Fitting a nanobody around a phenylalanine on a Ruminococcus protein

A phenylalanine sat on a strand of the target, a conserved domain protein from Ruminococcus, and the starting nanobody gathered its side chains around that ring. The structures described here were computed, and every change in binding was a model's prediction rather than a laboratory observation.

The target sequence: MKKRKFTLKTEFGAEKVKFAISEYLESFIPGGGLYLGLMSWDEDLGCWTSYCDVSTNLPETSFLHVPPENAIYIRDDKYWYPALKEILTDEKLAFPTNRKLSSGYCTYDEWILSDKLKEIAEEIE

The starting nanobody: QVQLQESGGGLVQPGGSLRLSCAASGSISSVTLYGWYRQPPGKQREWVATIFRDDTTYYADSVKGRFAISRDNAKNTVYLQMNDLKPEDTAVYYCNAYSTTSDSWGQGTQVTVSS

Backbone model:
Amino acid sequence: MKKRKFTLKTEFGAEKVKFAISEYLESFIPGGGLYLGLMSWDEDLGCWTSYCDVSTNLPETSFLHVPPENAIYIRDDKYWYPALKEILTDEKLAFPTNRKLSSGYCTYDEWILSDKLKEIAEEIE
Amino acid sequence: QVQLQESGGGLVQPGGSLRLSCAASGSISSVTLYGWYRQPPGKQREWVATIFRDDTTYYADSVKGRFAISRDNAKNTVYLQMNDLKPEDTAVYYCNAYSTTSDSWGQGTQVTVSS
């Protein structure tokens, strides 16, 4: 059985999470059209709720080169991103390319999603 | 900590081949993946290839079919076999080891593809 749920350990506590995946409807660039998000278990509601949008759909003008296949772009969030990086690499779900893109006042890290992540993530619309 | 030492760079003609090596030492049991990166003259460092602990591999589109990443666990060494080299492959090549405790880089090895 493939593992689909993970513990996201931040400095403020632990969250039970799972991945959500889809395509951005408005993307016209290869590899830049994937959405990745996290959902968390809400104990009070007894259901899965949106935790964060992991990926950002960057404008075409942010790209100096054609993105790699299965690429996503993650803002360096001080709260969840360090813990997410450990899950992504330890579980072989994604790996960094070390390329950074800028859009507005933010910098985004490029990651490549593995086939494993695409298999275990919940597809959403 | 993980220490990385690259070797195998040099000057080669277009269409030639080189094999880069990256010897890893230290806390290598915690490494979850290794990567090769390159920095062309005047450009940002860019990803080339990745190998996971289970030997699953990924390649940048620009090198697919020409480059092969591999490793030898007995020697704690990661390799990049580069075939059909082109002038645009000219760069300093860096080895990277990623773990939950560290993100280690080598000092780089120069590859120059020129007539």

Residues are numbered sequentially along each chain, not by an antibody scheme. The ring was the target's Phe95, and against it lay the binder's Leu33, Trp47, Thr50, Phe52 and Tyr58. Close by, the target offered loops bearing Lys92 and Asn98, and a helical stretch with Lys85, Glu86, Thr89 and Asp90. Each trial made one substitution in the binder and was compared with the incumbent, the best design up to that point.

Grafting Thr32→Lys onto the starting design improved its predicted grip on the target. The threonine, in CDR1, had only grazed the target's Thr89 and Asp90. Lysine formed salt bridges with the target's Glu86 and Asp90 and rested against Thr89, while the binder's Thr100 gained a hydrogen bond to Glu86. A long, positive side chain seemed well suited to this acidic face of the helix, and Lys32 was carried forward.

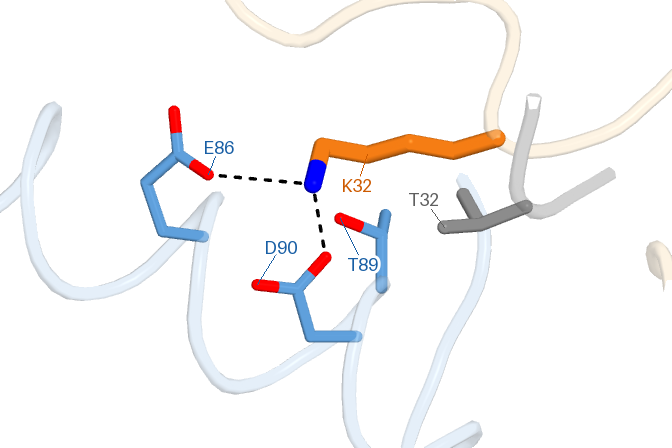
Thr32→Lys beside the target's Glu86, Thr89 and Asp90, with the old side chain gray, the new one orange and target residues blue. Dashes in these pictures mark polar contacts in a single prediction; the text goes by what most predictions agree on, which may be fewer bonds.

Tyr58→Arg, in CDR2, probably made a much worse binder, according to the model. The tyrosine had lain against the target's Phe95 and Ser114, but the arginine variant could not be placed on the target with confidence. Trading an aromatic ring for a flexible, charged chain may have removed useful cover from Phe95.

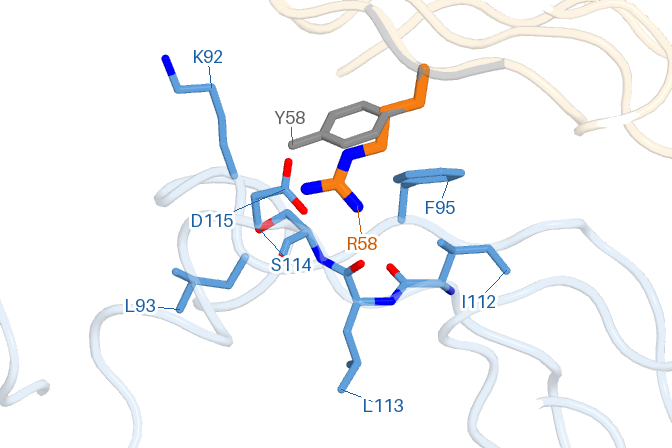
Tyr58→Arg, laid onto the earlier design's pose, near the target's Lys92, Phe95 and Ser114.

Predicted binding after Asp54→Tyr was far weaker. In the incumbent, this CDR2 aspartate touched the target's Lys92 and formed a salt bridge with it. Tyrosine left no reliable model of the complex, so the cause was uncertain, though a bulky, neutral ring may be a poor replacement for an acid beside that lysine.

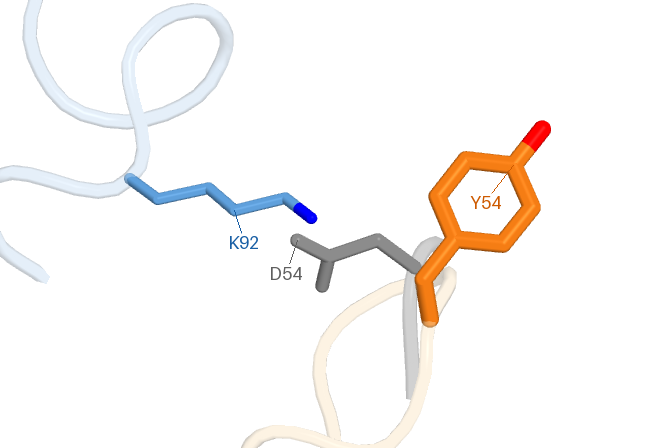
Asp54→Tyr beside the target's Lys92.

Tyr98→Lys amounted to a large predicted setback. The binder's Tyr98, in CDR3, had rested on the target's Thr89 and Pro96, and without it no convincing binding arrangement emerged. Lysine lacks a broad, flat face to lay over those residues, and its charge may have been unwelcome near the target's Lys85.

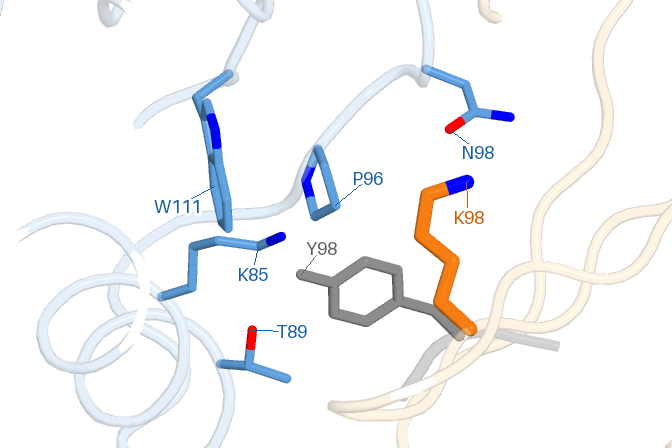
Tyr98→Lys among the target's Lys85, Thr89, Pro96, Asn98 and Trp111.

With Tyr98→Arg, the modelled complex seemed much more loosely bound. Once again the ring on the target's Thr89 and Pro96 was gone, and the binder's placement became uncertain. Arginine has a flat tip, but it shares lysine's charge and flexibility. Together the two trials suggested that this patch preferred an uncharged ring.

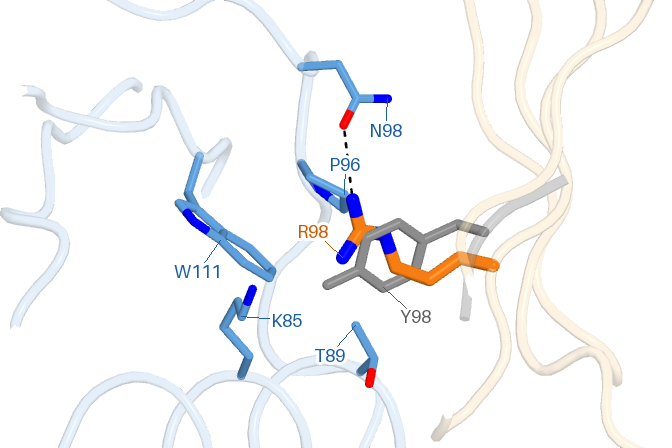
Tyr98→Arg among the target's Lys85, Thr89, Pro96, Asn98 and Trp111.

Putting Lys32→Arg into the incumbent loosened its computed grip. Lysine had paired with both Glu86 and Asp90 on the target. Arginine kept the Asp90 salt bridge and the contact with Thr89, even adding a hydrogen bond to that threonine, but it lost Glu86. Engaging both acids apparently mattered more than simply carrying a positive charge, and lysine stayed.

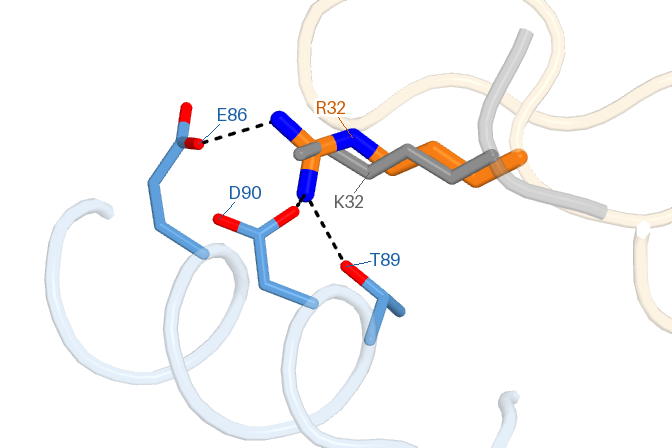
Lys32→Arg beside the target's Glu86, Thr89 and Asp90.

The model marked Tyr98→Trp as probably a better binder. Where tyrosine had covered the target's Thr89 and Pro96, tryptophan also reached Lys85 and Trp111. Elsewhere, the binder's Phe52 came against Thr89 and its Asn96 gained a hydrogen bond to the target's Asn98, although Lys32 slipped off Thr89. The larger ring likely filled the space between helix and strands more completely. This variant became the incumbent.

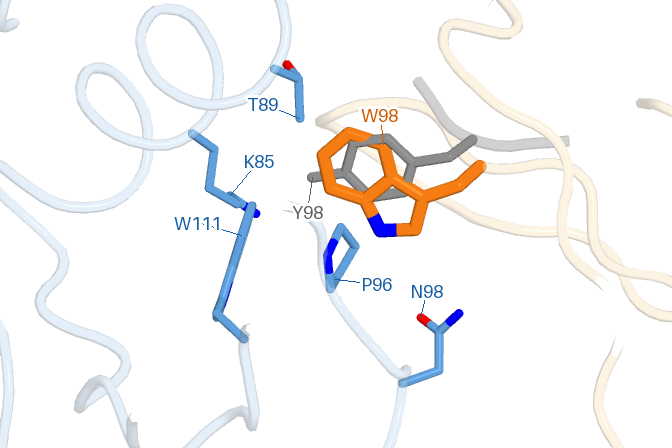
Tyr98→Trp among the target's Lys85, Thr89, Pro96, Asn98 and Trp111.

Binding after Asp103→Asn was predicted to be far stronger. The CDR3 aspartate had hardly met the target's Asn98, whereas asparagine formed a hydrogen bond with it. The binder's Leu33 also settled against the target's Pro96. An amide is about the size of the acid it replaced, but it can donate hydrogen bonds as well as accept them and costs less to withdraw from water. Either property may have helped, and Asn103 joined Lys32 and Trp98 in the incumbent.

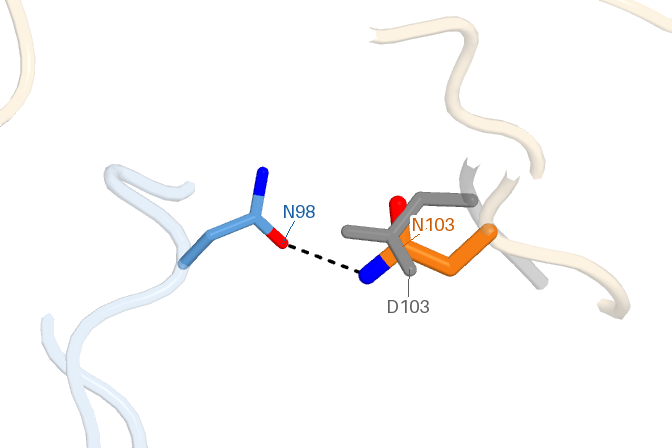
Asp103→Asn beside the target's Asn98.

The computed verdict on Thr50→Tyr was a major setback. The CDR2 threonine had sat against the target's Phe95. Tyrosine kept that contact, reached the target's Pro96 and hydrogen-bonded to its backbone, and the binder's Thr56 came to touch the target's Lys92. However, the binder's Phe52 lost its hold on Phe95. The big ring may have crowded its neighbor, a reminder that added contacts need not mean a better fit.

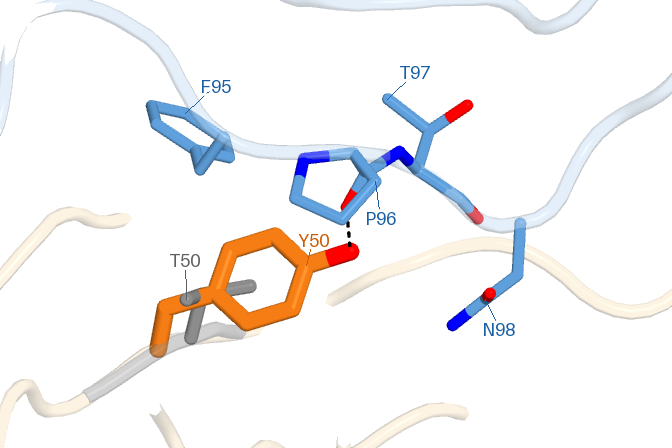
Thr50→Tyr beside the target's Phe95, Pro96, Thr97 and Asn98.

With Lys32→Tyr, the complex looked far less tightly bound in the prediction, and no trustworthy pose was found. Tyrosine could not reproduce the lysine's salt bridges to the target's Glu86 and Asp90. The starting threonine had lacked them too and still docked, so the ring's bulk may have added to the trouble.

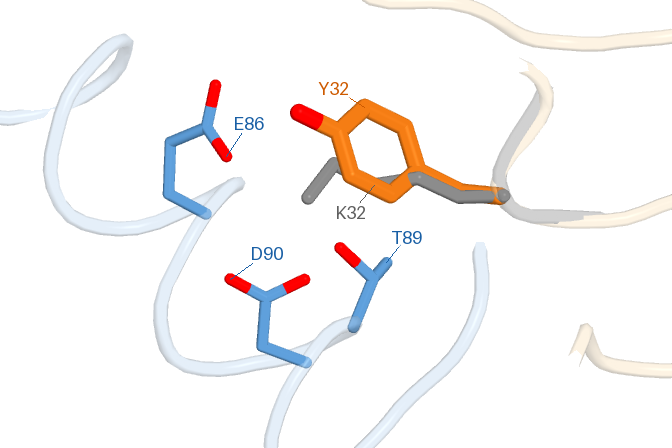
Lys32→Tyr, laid onto the earlier design's pose, near the target's Glu86, Thr89 and Asp90.

Introducing Thr50→Glu sharply loosened the incumbent's predicted grip. Glutamate lay against the target's Phe95 just as threonine had, so the contacts alone did not explain the loss. Burying a charge beside a nonpolar ring is generally costly. Since tyrosine had also fared badly here, the position appeared to suit something both small and neutral.

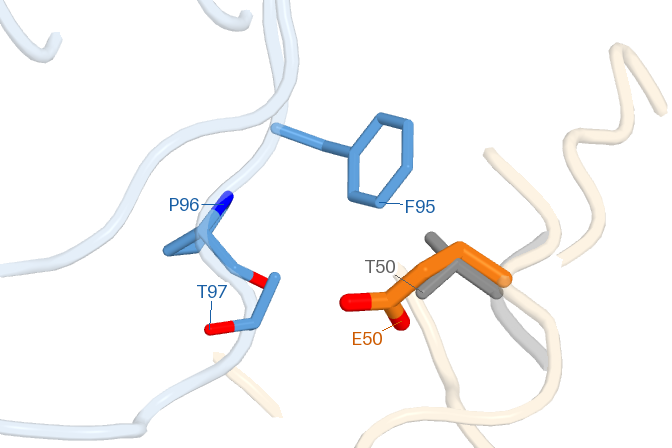
Thr50→Glu beside the target's Phe95, Pro96 and Thr97.

Asp54→Glu was probably a neutral change, by the model's estimate. The longer acid still touched the target's Lys92 but no longer formed the salt bridge. That particular bond therefore seemed dispensable, and the earlier loss with tyrosine more likely reflected its bulk or the removal of a nearby negative charge. The incumbent kept aspartate.

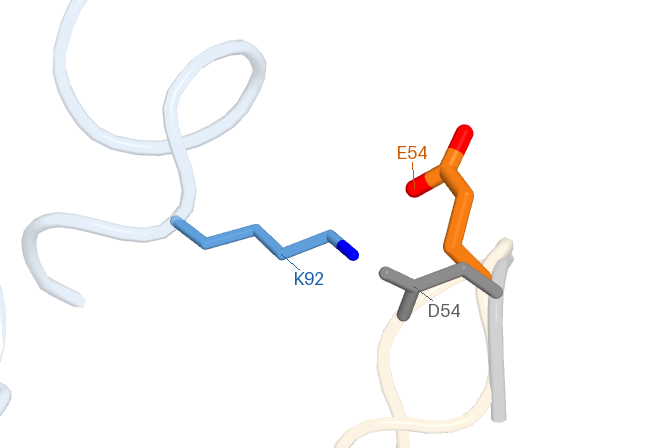
Asp54→Glu beside the target's Lys92.

Computed binding after Tyr58→Phe was about the same. By this stage the tyrosine contacted only the target's Phe95, and phenylalanine held that contact while also touching Ser114. Set beside the arginine result, this suggested that the ring did the work and the hydroxyl contributed little. With nothing clearly gained, tyrosine remained.

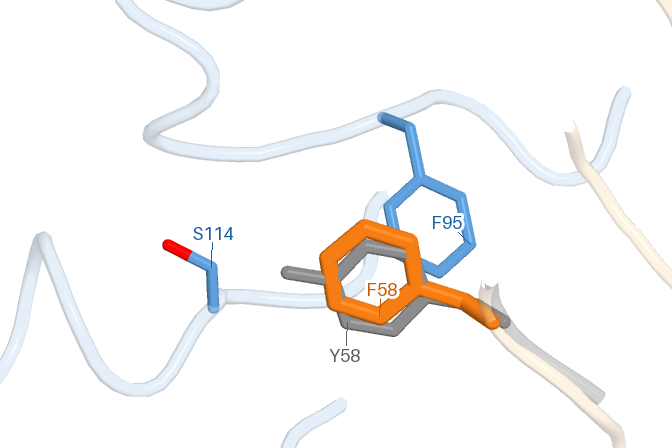
Tyr58→Phe beside the target's Phe95 and Ser114.

Phe52→Tyr came out as a predicted setback. The CDR2 phenylalanine had spanned the target's Thr89, Lys92 and Phe95. Tyrosine retained Thr89 and Lys92 and hydrogen-bonded to the backbone of the target's Ala94, but it gave up Phe95. Accommodating the hydroxyl may have drawn the ring away from its aromatic partner, at a cost the new bond did not repay.

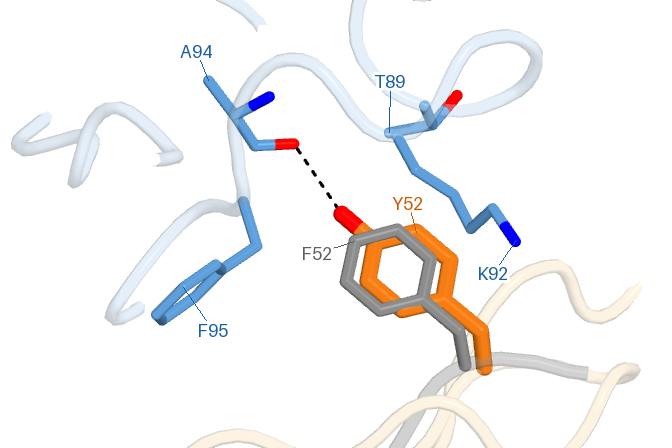
Phe52→Tyr among the target's Thr89, Lys92, Ala94 and Phe95.

With Phe52→Arg, the modelled complex seemed far looser, and the binder had no dependable position on the target. The substitution removed the ring lying across the target's Thr89, Lys92 and Phe95, and it would have brought a positive charge close to that lysine. Both replacements at this position pointed toward a preference for a wholly nonpolar side chain.

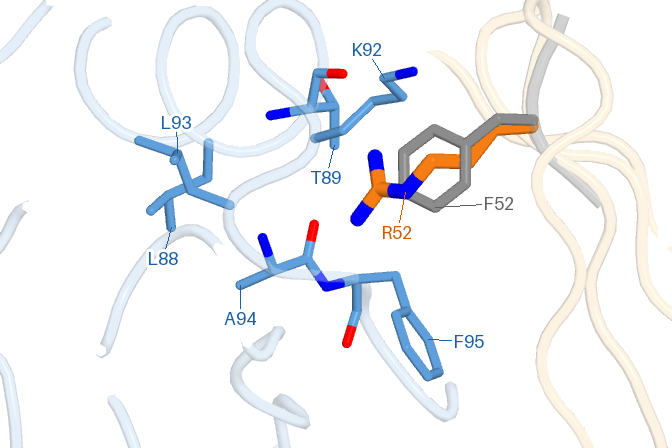
Phe52→Arg, laid onto the earlier design's pose, near the target's Thr89, Lys92, Ala94 and Phe95.

Grafting Thr100→Ser onto the incumbent left its predicted grip essentially unchanged. Like the threonine, this CDR3 serine hydrogen-bonded to the target's Glu86, rested against it, and kept a backbone hydrogen bond with the target's Lys85. Only the packing against Lys85 disappeared, suggesting that threonine's methyl group mattered little. The substitution was not kept.

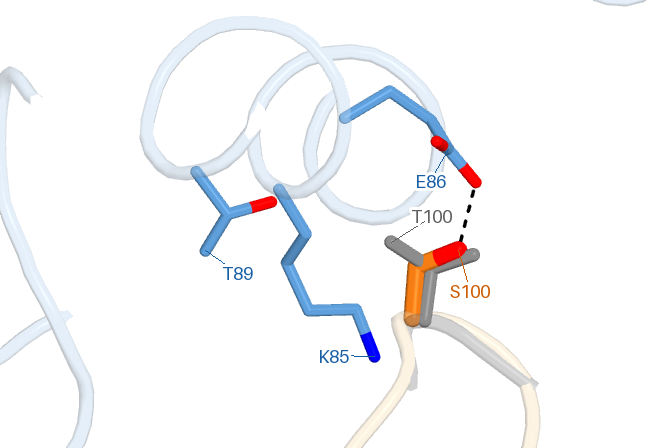
Thr100→Ser beside the target's Lys85, Glu86 and Thr89.

The best design overall combined Thr32→Lys, Tyr98→Trp and Asp103→Asn. It was predicted to bind far better than the starting nanobody, and its interface was modelled with confidence.

The final sequence: QVQLQESGGGLVQPGGSLRLSCAASGSISSVKLYGWYRQPPGKQREWVATIFRDDTTYYADSVKGRFAISRDNAKNTVYLQMNDLKPEDTAVYYCNAWSTTSNSWGQGTQVTVSS

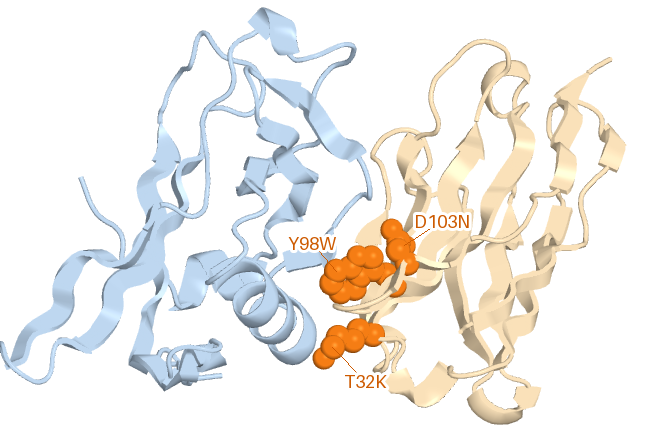
The whole final complex, with the target pale blue, the binder pale orange and the side chains changed from the start as orange spheres.

Around the target's Phe95, the predictions favored a snug, uncharged cradle: phenylalanine at binder position 52, tyrosine or phenylalanine at 58, and a small neutral residue such as threonine at 50. The binder's Leu33 and Trp47 completed the cradle, and its Tyr37 and Trp105 lay against the target's Asn98, though none of these was varied. Position 98 did best with tryptophan, spread across the target's Lys85, Thr89, Pro96 and Trp111.

Around that core, the predictions favored closely matched polar partners. These were lysine at binder position 32 for the target's Glu86 and Asp90, asparagine at 103 for its Asn98, either acid at 54 beside its Lys92, and threonine or serine at 100 for its Glu86. They argued against swapping the binder's rings at 52, 58 or 98 for positive charges, placing tyrosine at 32, 50 or 54, or burying an acid at 50. Even a new hydrogen bond appeared a poor bargain when it came at the price of the contact between the binder's Phe52 and the target's Phe95.